The starting design is a 93-residue minibinder that lays three β-strands and their nearby loops against a mostly helical face of its target, a DUF6471 domain-containing protein from Alphaproteobacteria.

Target sequence: MKTDDKWISLVKGILRAEMTRRGITYDQLSERLAANGVNETPVNLRNKVARGGFSAAFFVQCLSVMGAVTVRLTDD

Starting design: SEIIEVEVAGKTVRLDLGLPVQFADVYIGDKHYFDIQYAKKPGKEKPREIHIFLMDRETNEIIKTRVVKGRTKEEAAEKLEKQLEELLDFISQ

The two are predicted to dock like this:
């Protein structure tokens, strides 16, 4: 069964780009999530980001605690 | 400068180990890729830690995970290159 690599690559890319731009490590992301009542270990975060098949809720939680206000899907 | 560059499968992996977090992907044929991740650890004696995920491109399942630790950027680069070559051998044959 084929997975839609394009869409998974997009959401992985957005999440990784925000971490890179803001300089937020998995340890720091885990701490921010915990401060907001979401328990995710740094190991689980790494695995989820690597797979890219995380839920929309997980995606929004991560972006939110990193301080993202908007998400741009394309540059054009 | 804390930049390392490592060659694998004819492609260059570049990571700036002076930055808090770095990501690199290396596609190997149409069925595999490496997802390479670095996050800076605080502390003078903490080794530089690089995580390698060998990924199935069709399913996005993690096939193998490796962790590279180096006390210097040179040691980290050498170990990274070695682990990537071992993973290439694994998927080649």
């Amino acid at each position: 069964m084929k997975t839609d690599d394009k869409w998974i690559s997009l959401v992985k890319g957005i999440l990784r780009a925000e971490m890179t731009r803001r300089g937020i490590t998995y340890d720091q992301l885990s701490e921010r999530l915990a401060a907001n009542g979401v328990n995710e270990t740094p190991v689980n975060l790494r695995n989820k980001v690597a797979r890219g098949g995380f839920s929309a809720a997980f995606f929004v939680q991560c972006l939110s605690v990193m301080g993202a206000v908007t998400v741009r899907l394309t540059d054009d | 400068s804390e930049i390392i560059e490592v060659e694998v499968a004819g492609k260059t992996v570049r990571l700036d180990l002076g930055l808090p977090v770095q990501f690199a992907d290396v596609y190997i044929g149409d069925k595999h890729y490496f997802d390479i991740q670095y996050a800076k650890k605080p502390g003078k004696e903490k080794p530089r830690e690089i995580h390698i995920f060998l990924m199935d491109r069709e399913t996005n399942e993690i096939i193998k995970t490796r962790v590279v630790k180096g006390r210097t950027k040179e040691e980290a680069a050498e170990k990274l290159e070695k682990q990537l070559e071992e993973l290439l051998d694994f998927i080649s044959q």

Binder Val21 and Phe23 cover a patch around target Met19, while binder Asp25 and Asp35 pair with target Arg16, and Asp35 also with target Lys12. Binder His51 and Phe53 rest against target Arg46. All structures and binding effects here are model predictions, so experiments might show something different. Each mutant is made from, and compared with, the best binder so far, called the reference.

Does D35W confer improved recognition of the target? No, predicted recognition worsens greatly. Asp35 forms salt bridges with target Lys12 and Arg16 and touches Ala50, whereas the mutant cannot be placed reliably. A bulky, neutral indole probably suits this positive patch poorly.

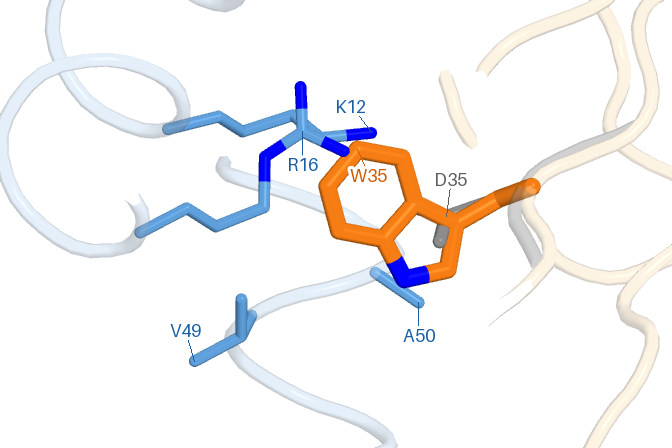
D35W overlaid on the reference pose near target Lys12, Arg16 and Ala50, with the old side chain gray, the new one orange and target residues blue. Throughout, dashed lines are the polar contacts of just the one model drawn; the description keeps to bonds found in a majority of the models.

With F23L, does the binder become less sticky? Yes, it is predicted to be far less sticky. Phe23 lies against target Arg16, Met19 and Tyr26, and with leucine no dependable pose emerges, suggesting that the broad aromatic face matters.

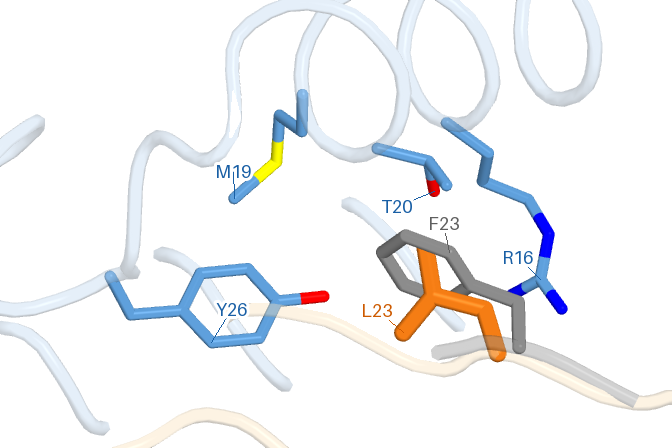
F23L beside target Arg16, Met19 and Tyr26.

Does binding survive V21L intact? No, predicted binding weakens. Val21 touches target Met19 and Thr20. Leucine keeps only Met19, and binder Phe23 loses target Met19 and Tyr26, so the longer side chain may disturb its neighbor's fit.

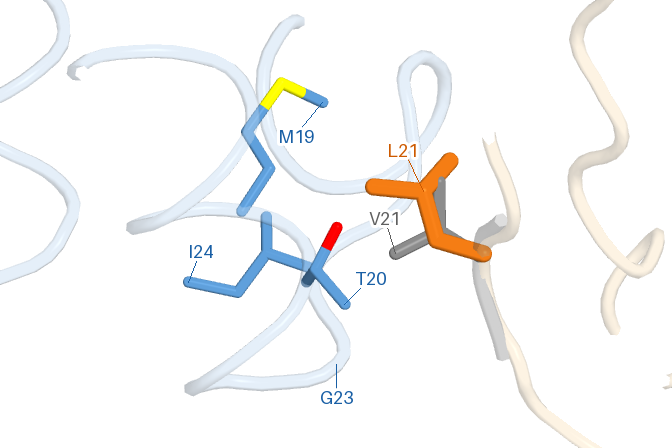
V21L beside target Met19 and Thr20.

Should I62H be considered a gain-of-binding mutant? No, it shows a large predicted loss. Histidine meets target Asn47 and Arg51 as isoleucine does, but binder Asp35 loses its salt bridge to target Arg16, and binder Met55 leaves target Ala50. A polar ring in this loop may shift how the binder sits.

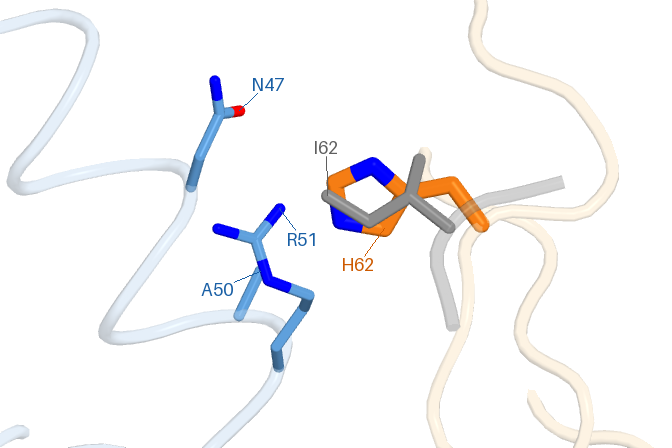
I62H beside target Asn47 and Arg51.

Does F53R + R57K + E61I improve recognition? No, computed recognition is far worse, and no credible complex forms. In the reference, Phe53 covers target Arg46 and Ala50, Arg57 pairs with target Asp5, and Glu61 with target Arg51. Adding positive charge and removing negative charge near target arginines is plausibly harmful, but this mutant cannot apportion the blame.

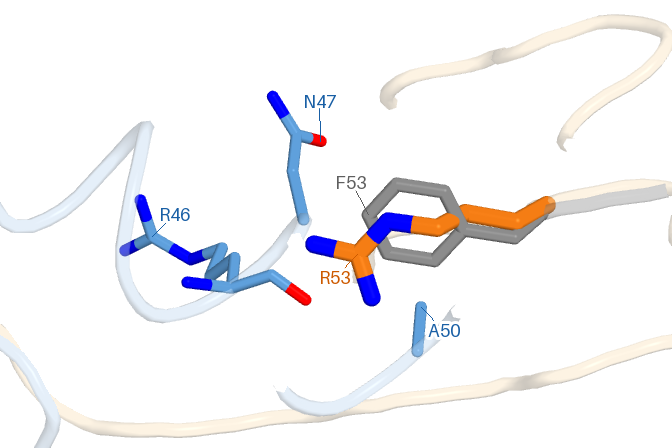
F53R overlaid on the reference pose near target Arg46, Asn47 and Ala50.

Does D25Y make the binder less sticky? Yes, much less in the prediction. The carboxylate that pairs with target Arg16 is gone, and the binder's placement becomes uncertain. Lost charge or added bulk could be responsible.

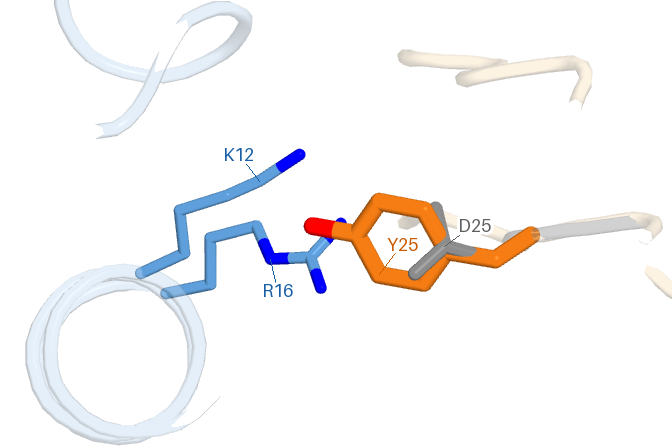
D25Y overlaid on the reference pose near target Lys12 and Arg16.

Does binding survive R57K intact? Yes, predicted binding is about the same, and the edit is not kept. The salt bridge to target Asp5 dwindles to a glancing contact, so it seems dispensable. This points toward F53R, E61I or the combination as the trouble in the earlier triple mutant.

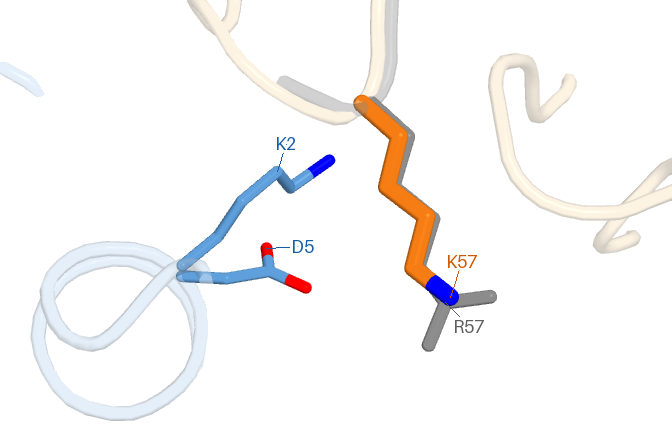
R57K beside target Lys2 and Asp5.

Is Y33F a gain-of-binding mutant? No, it is predicted to be roughly neutral, and the reference stands. Without the hydroxyl, the hydrogen bond to target Lys12 disappears and the ring only grazes it. Binder Met55 also leaves target Ala50. Neither contact appears essential.

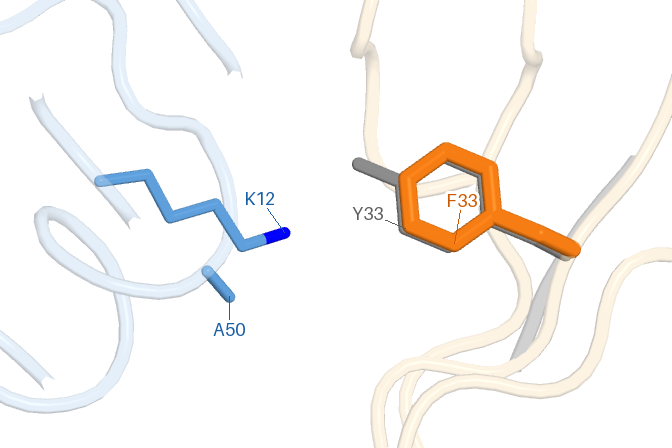
Y33F beside target Lys12 and Ala50.

Does F23V confer better recognition? No, modelled recognition falls sharply. The ring's packing against target Arg16, Met19 and Tyr26 gives way to an unresolved pose. As with leucine, hydrophobicity alone seems insufficient.

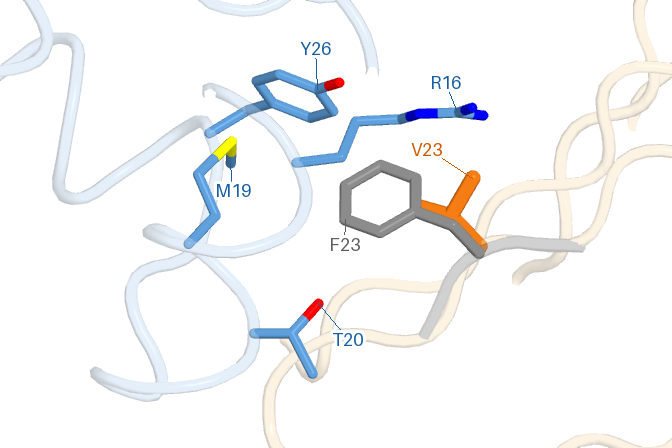
F23V overlaid on the reference pose near target Arg16, Met19 and Tyr26.

Is the binder less sticky with D25R? Yes, it is expected to be far less sticky. A salt bridge partner for target Arg16 becomes a long side chain of like charge, and no trustworthy pose remains. Both repulsion and crowding are plausible.

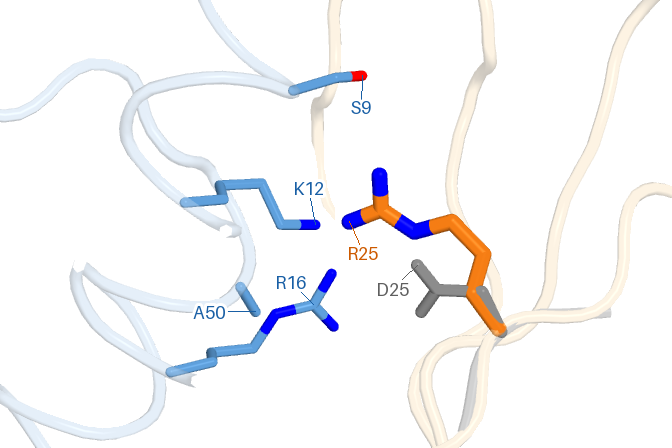
D25R overlaid on the reference pose near target Lys12 and Arg16.

Does binding come through K41F intact? No, predicted binding weakens severely. Lys41 sits near the like charge of target Arg46, yet phenylalanine leaves the binder without a well-defined position. The contacts do not explain this loss.

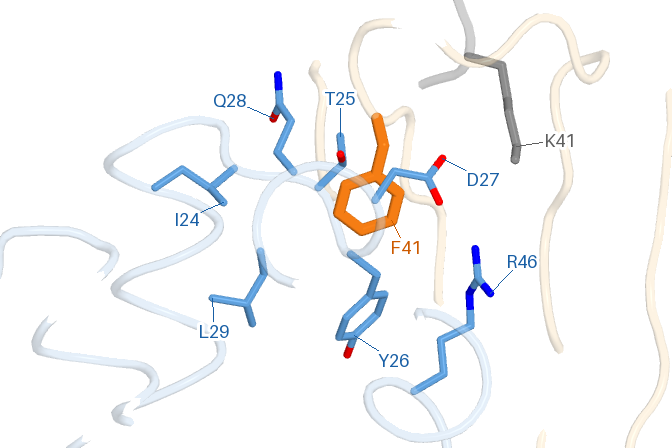
K41F overlaid on the reference pose near target Tyr26, Asp27 and Arg46.

Should D25S count as a gain-of-binding mutant? Yes, it gains predicted binding and becomes the reference. Serine gives up the salt bridge to target Arg16 and holds no lasting contact. Binder Gln37 gains a hydrogen bond to the backbone of target Arg46, while binder Phe23 loses target Met19 and binder Asp35 loses its bridge to target Lys12. Since the charge at position 25 can be spared, tyrosine and arginine probably suffer at least partly from their size.

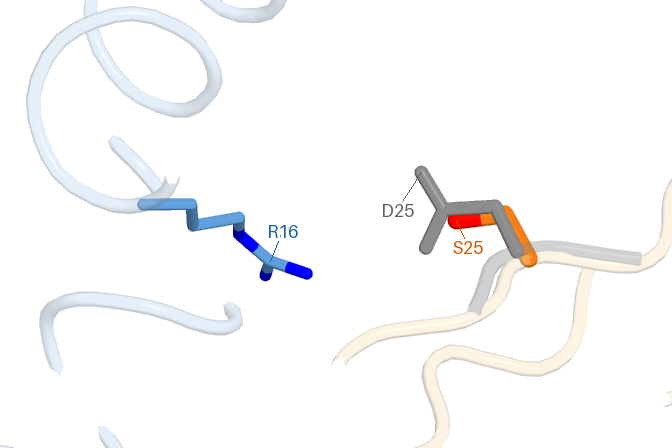
D25S beside target Arg16.

Does A39E confer improved recognition? Yes, predicted recognition improves, and the edit joins D25S in the reference. Alanine touches only target Thr25, whereas glutamate also reaches Tyr26 and forms a salt bridge with Arg46, apparently outweighing its closeness to the negative target Asp27. Binder Phe23 and Asp35 regain target Met19 and Lys12, respectively, though binder Pro42 leaves target Asp27.

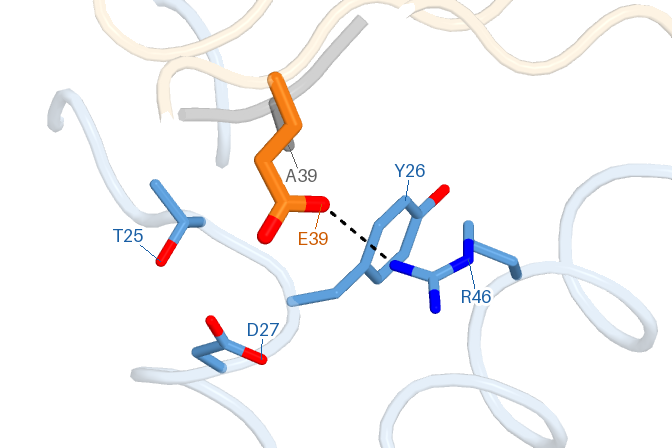
A39E among target Thr25, Tyr26, Asp27 and Arg46.

With H51E, does the binder become less sticky? Yes, it is computed to be less sticky. Packing against target Arg46 becomes a salt bridge, but binder Asp35 and Met55 lose target Ala50, and binder Gln37 loses its hydrogen bond to target Tyr26. The new charge pair seems not to repay the disturbed fit.

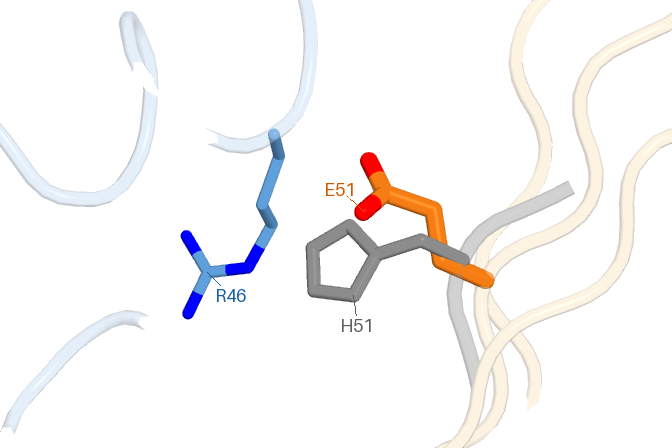
H51E beside target Arg46.

Does binding survive K44S intact? Yes, predicted binding is essentially unchanged, and the edit is not carried forward. Neither side chain at this loop position steadily engages the target. A new hydrogen bond from binder His51 to target Arg46 brings no evident benefit.

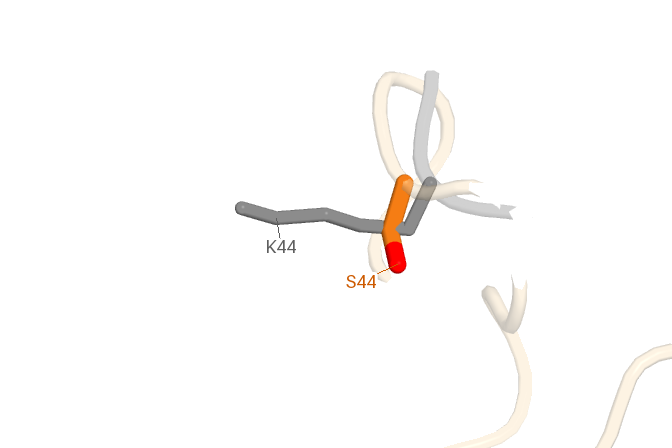
K44S, with no target residue near enough to draw.

Should Y33F + D35E + K41L be considered a gain-of-binding mutant? No, the predicted loss is large. Phe33 gives up the hydrogen bond to target Lys12. Glu35 keeps the bridges to target Lys12 and Arg16 but loses Ala50. Leu41 removes a like charge near target Arg46, along with the bridge that Lys41 now makes to target Asp27. Binder Gln37 also loses its hydrogen bond to target Tyr26. Y33F alone is about neutral in the starting design, so suspicion falls on the other edits or the combination.

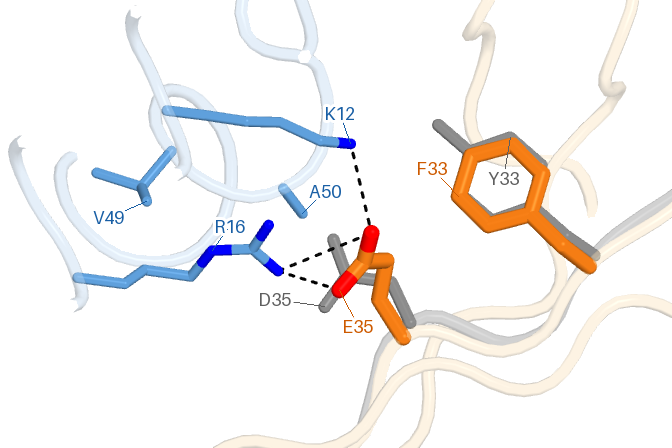
D35E and Y33F near target Lys12, Arg16 and Ala50.

Does I28V improve recognition of the target? No, modelled recognition worsens. Neither residue makes a persistent target contact, so the interface offers no explanation. The smaller side chain might support the binder's own fold less well.

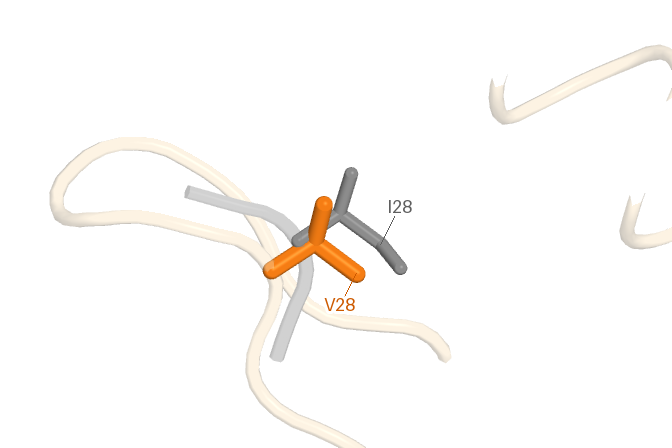
I28V, with no target residue near enough to draw.

Does H51W leave the binder less sticky? Yes, less sticky by prediction. Tryptophan still lies against target Arg46, but the same contacts with target Ala50 and Tyr26 vanish as with H51E. Histidine may fit this spot better than either an acid or a larger ring.

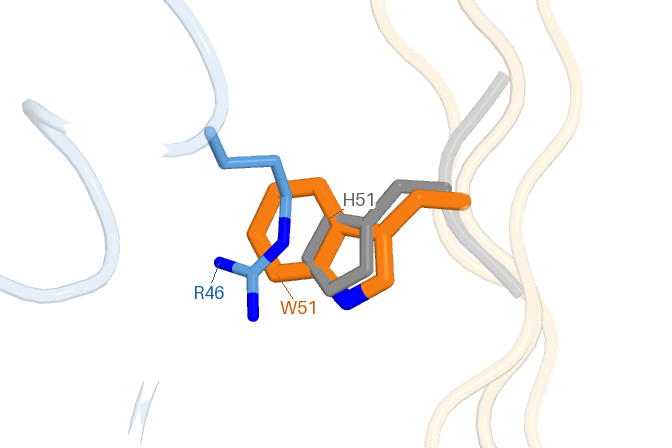
H51W beside target Arg46.

Does binding survive A24V + S25D + K41H intact? Yes, predicted binding even improves, and this mutant becomes the reference. Position 24 has no stable target contact before or after. Asp25 restores the salt bridge to target Arg16, which serine only brushes. His41 trades the bridge to target Asp27 for a faint contact but probably eases repulsion from target Arg46. Binder Val21 gains target Gly23 and Ile24, binder Gln37 leaves target Tyr26 and hydrogen-bonds to Arg46, and binder Asp35 loses target Ala50. No single edit can take the credit.

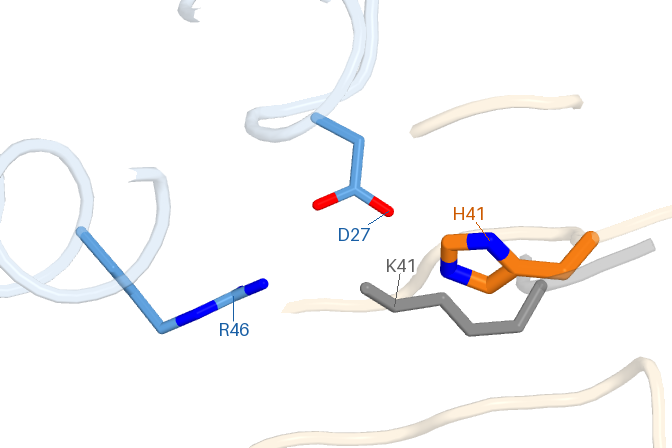
K41H beside target Asp27 and Arg46.

This last mutant is the best design overall. It differs from the start by A24V + A39E + K41H and is predicted to bind far better, with a confidently modelled interface.

Final design: SEIIEVEVAGKTVRLDLGLPVQFVDVYIGDKHYFDIQYEKHPGKEKPREIHIFLMDRETNEIIKTRVVKGRTKEEAAEKLEKQLEELLDFISQ

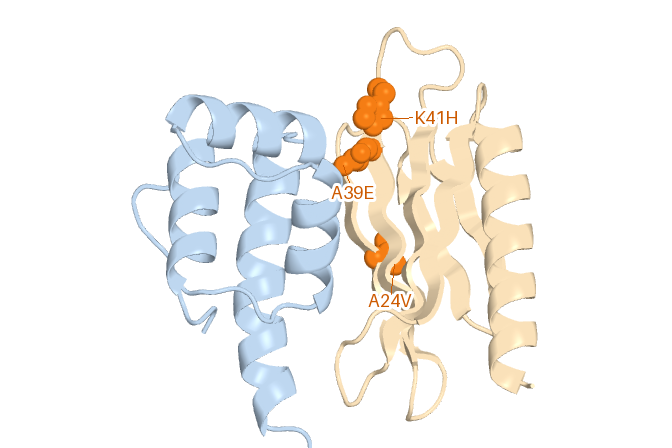
The final complex, with the target pale blue, the binder pale orange and side chains that differ from the start as orange spheres.

Against this target, the predictions favor a binder with compact Val21 and aromatic Phe23 over the patch around target Met19. They favor acids facing the target's basic residues: Asp35 toward target Lys12 and Arg16, and Glu39 toward target Arg46. Binder position 25 does best with a small polar side chain, serine or aspartate depending on its surroundings. Binder Gln37, His51 and Phe53 complete the setting for target Arg46, and aliphatic Ile62 covers target Asn47 and Arg51. Histidine is accommodated at binder position 41, whereas mutants carrying phenylalanine or leucine there fare badly.

The predictions disfavor bulk at binder positions 25 and 35, lengthening Val21, removing the Phe23 ring, replacing His51 or Ile62, and trimming Ile28 even though it lacks a steady target contact. An added salt bridge appears to help only when the surrounding fit is largely preserved.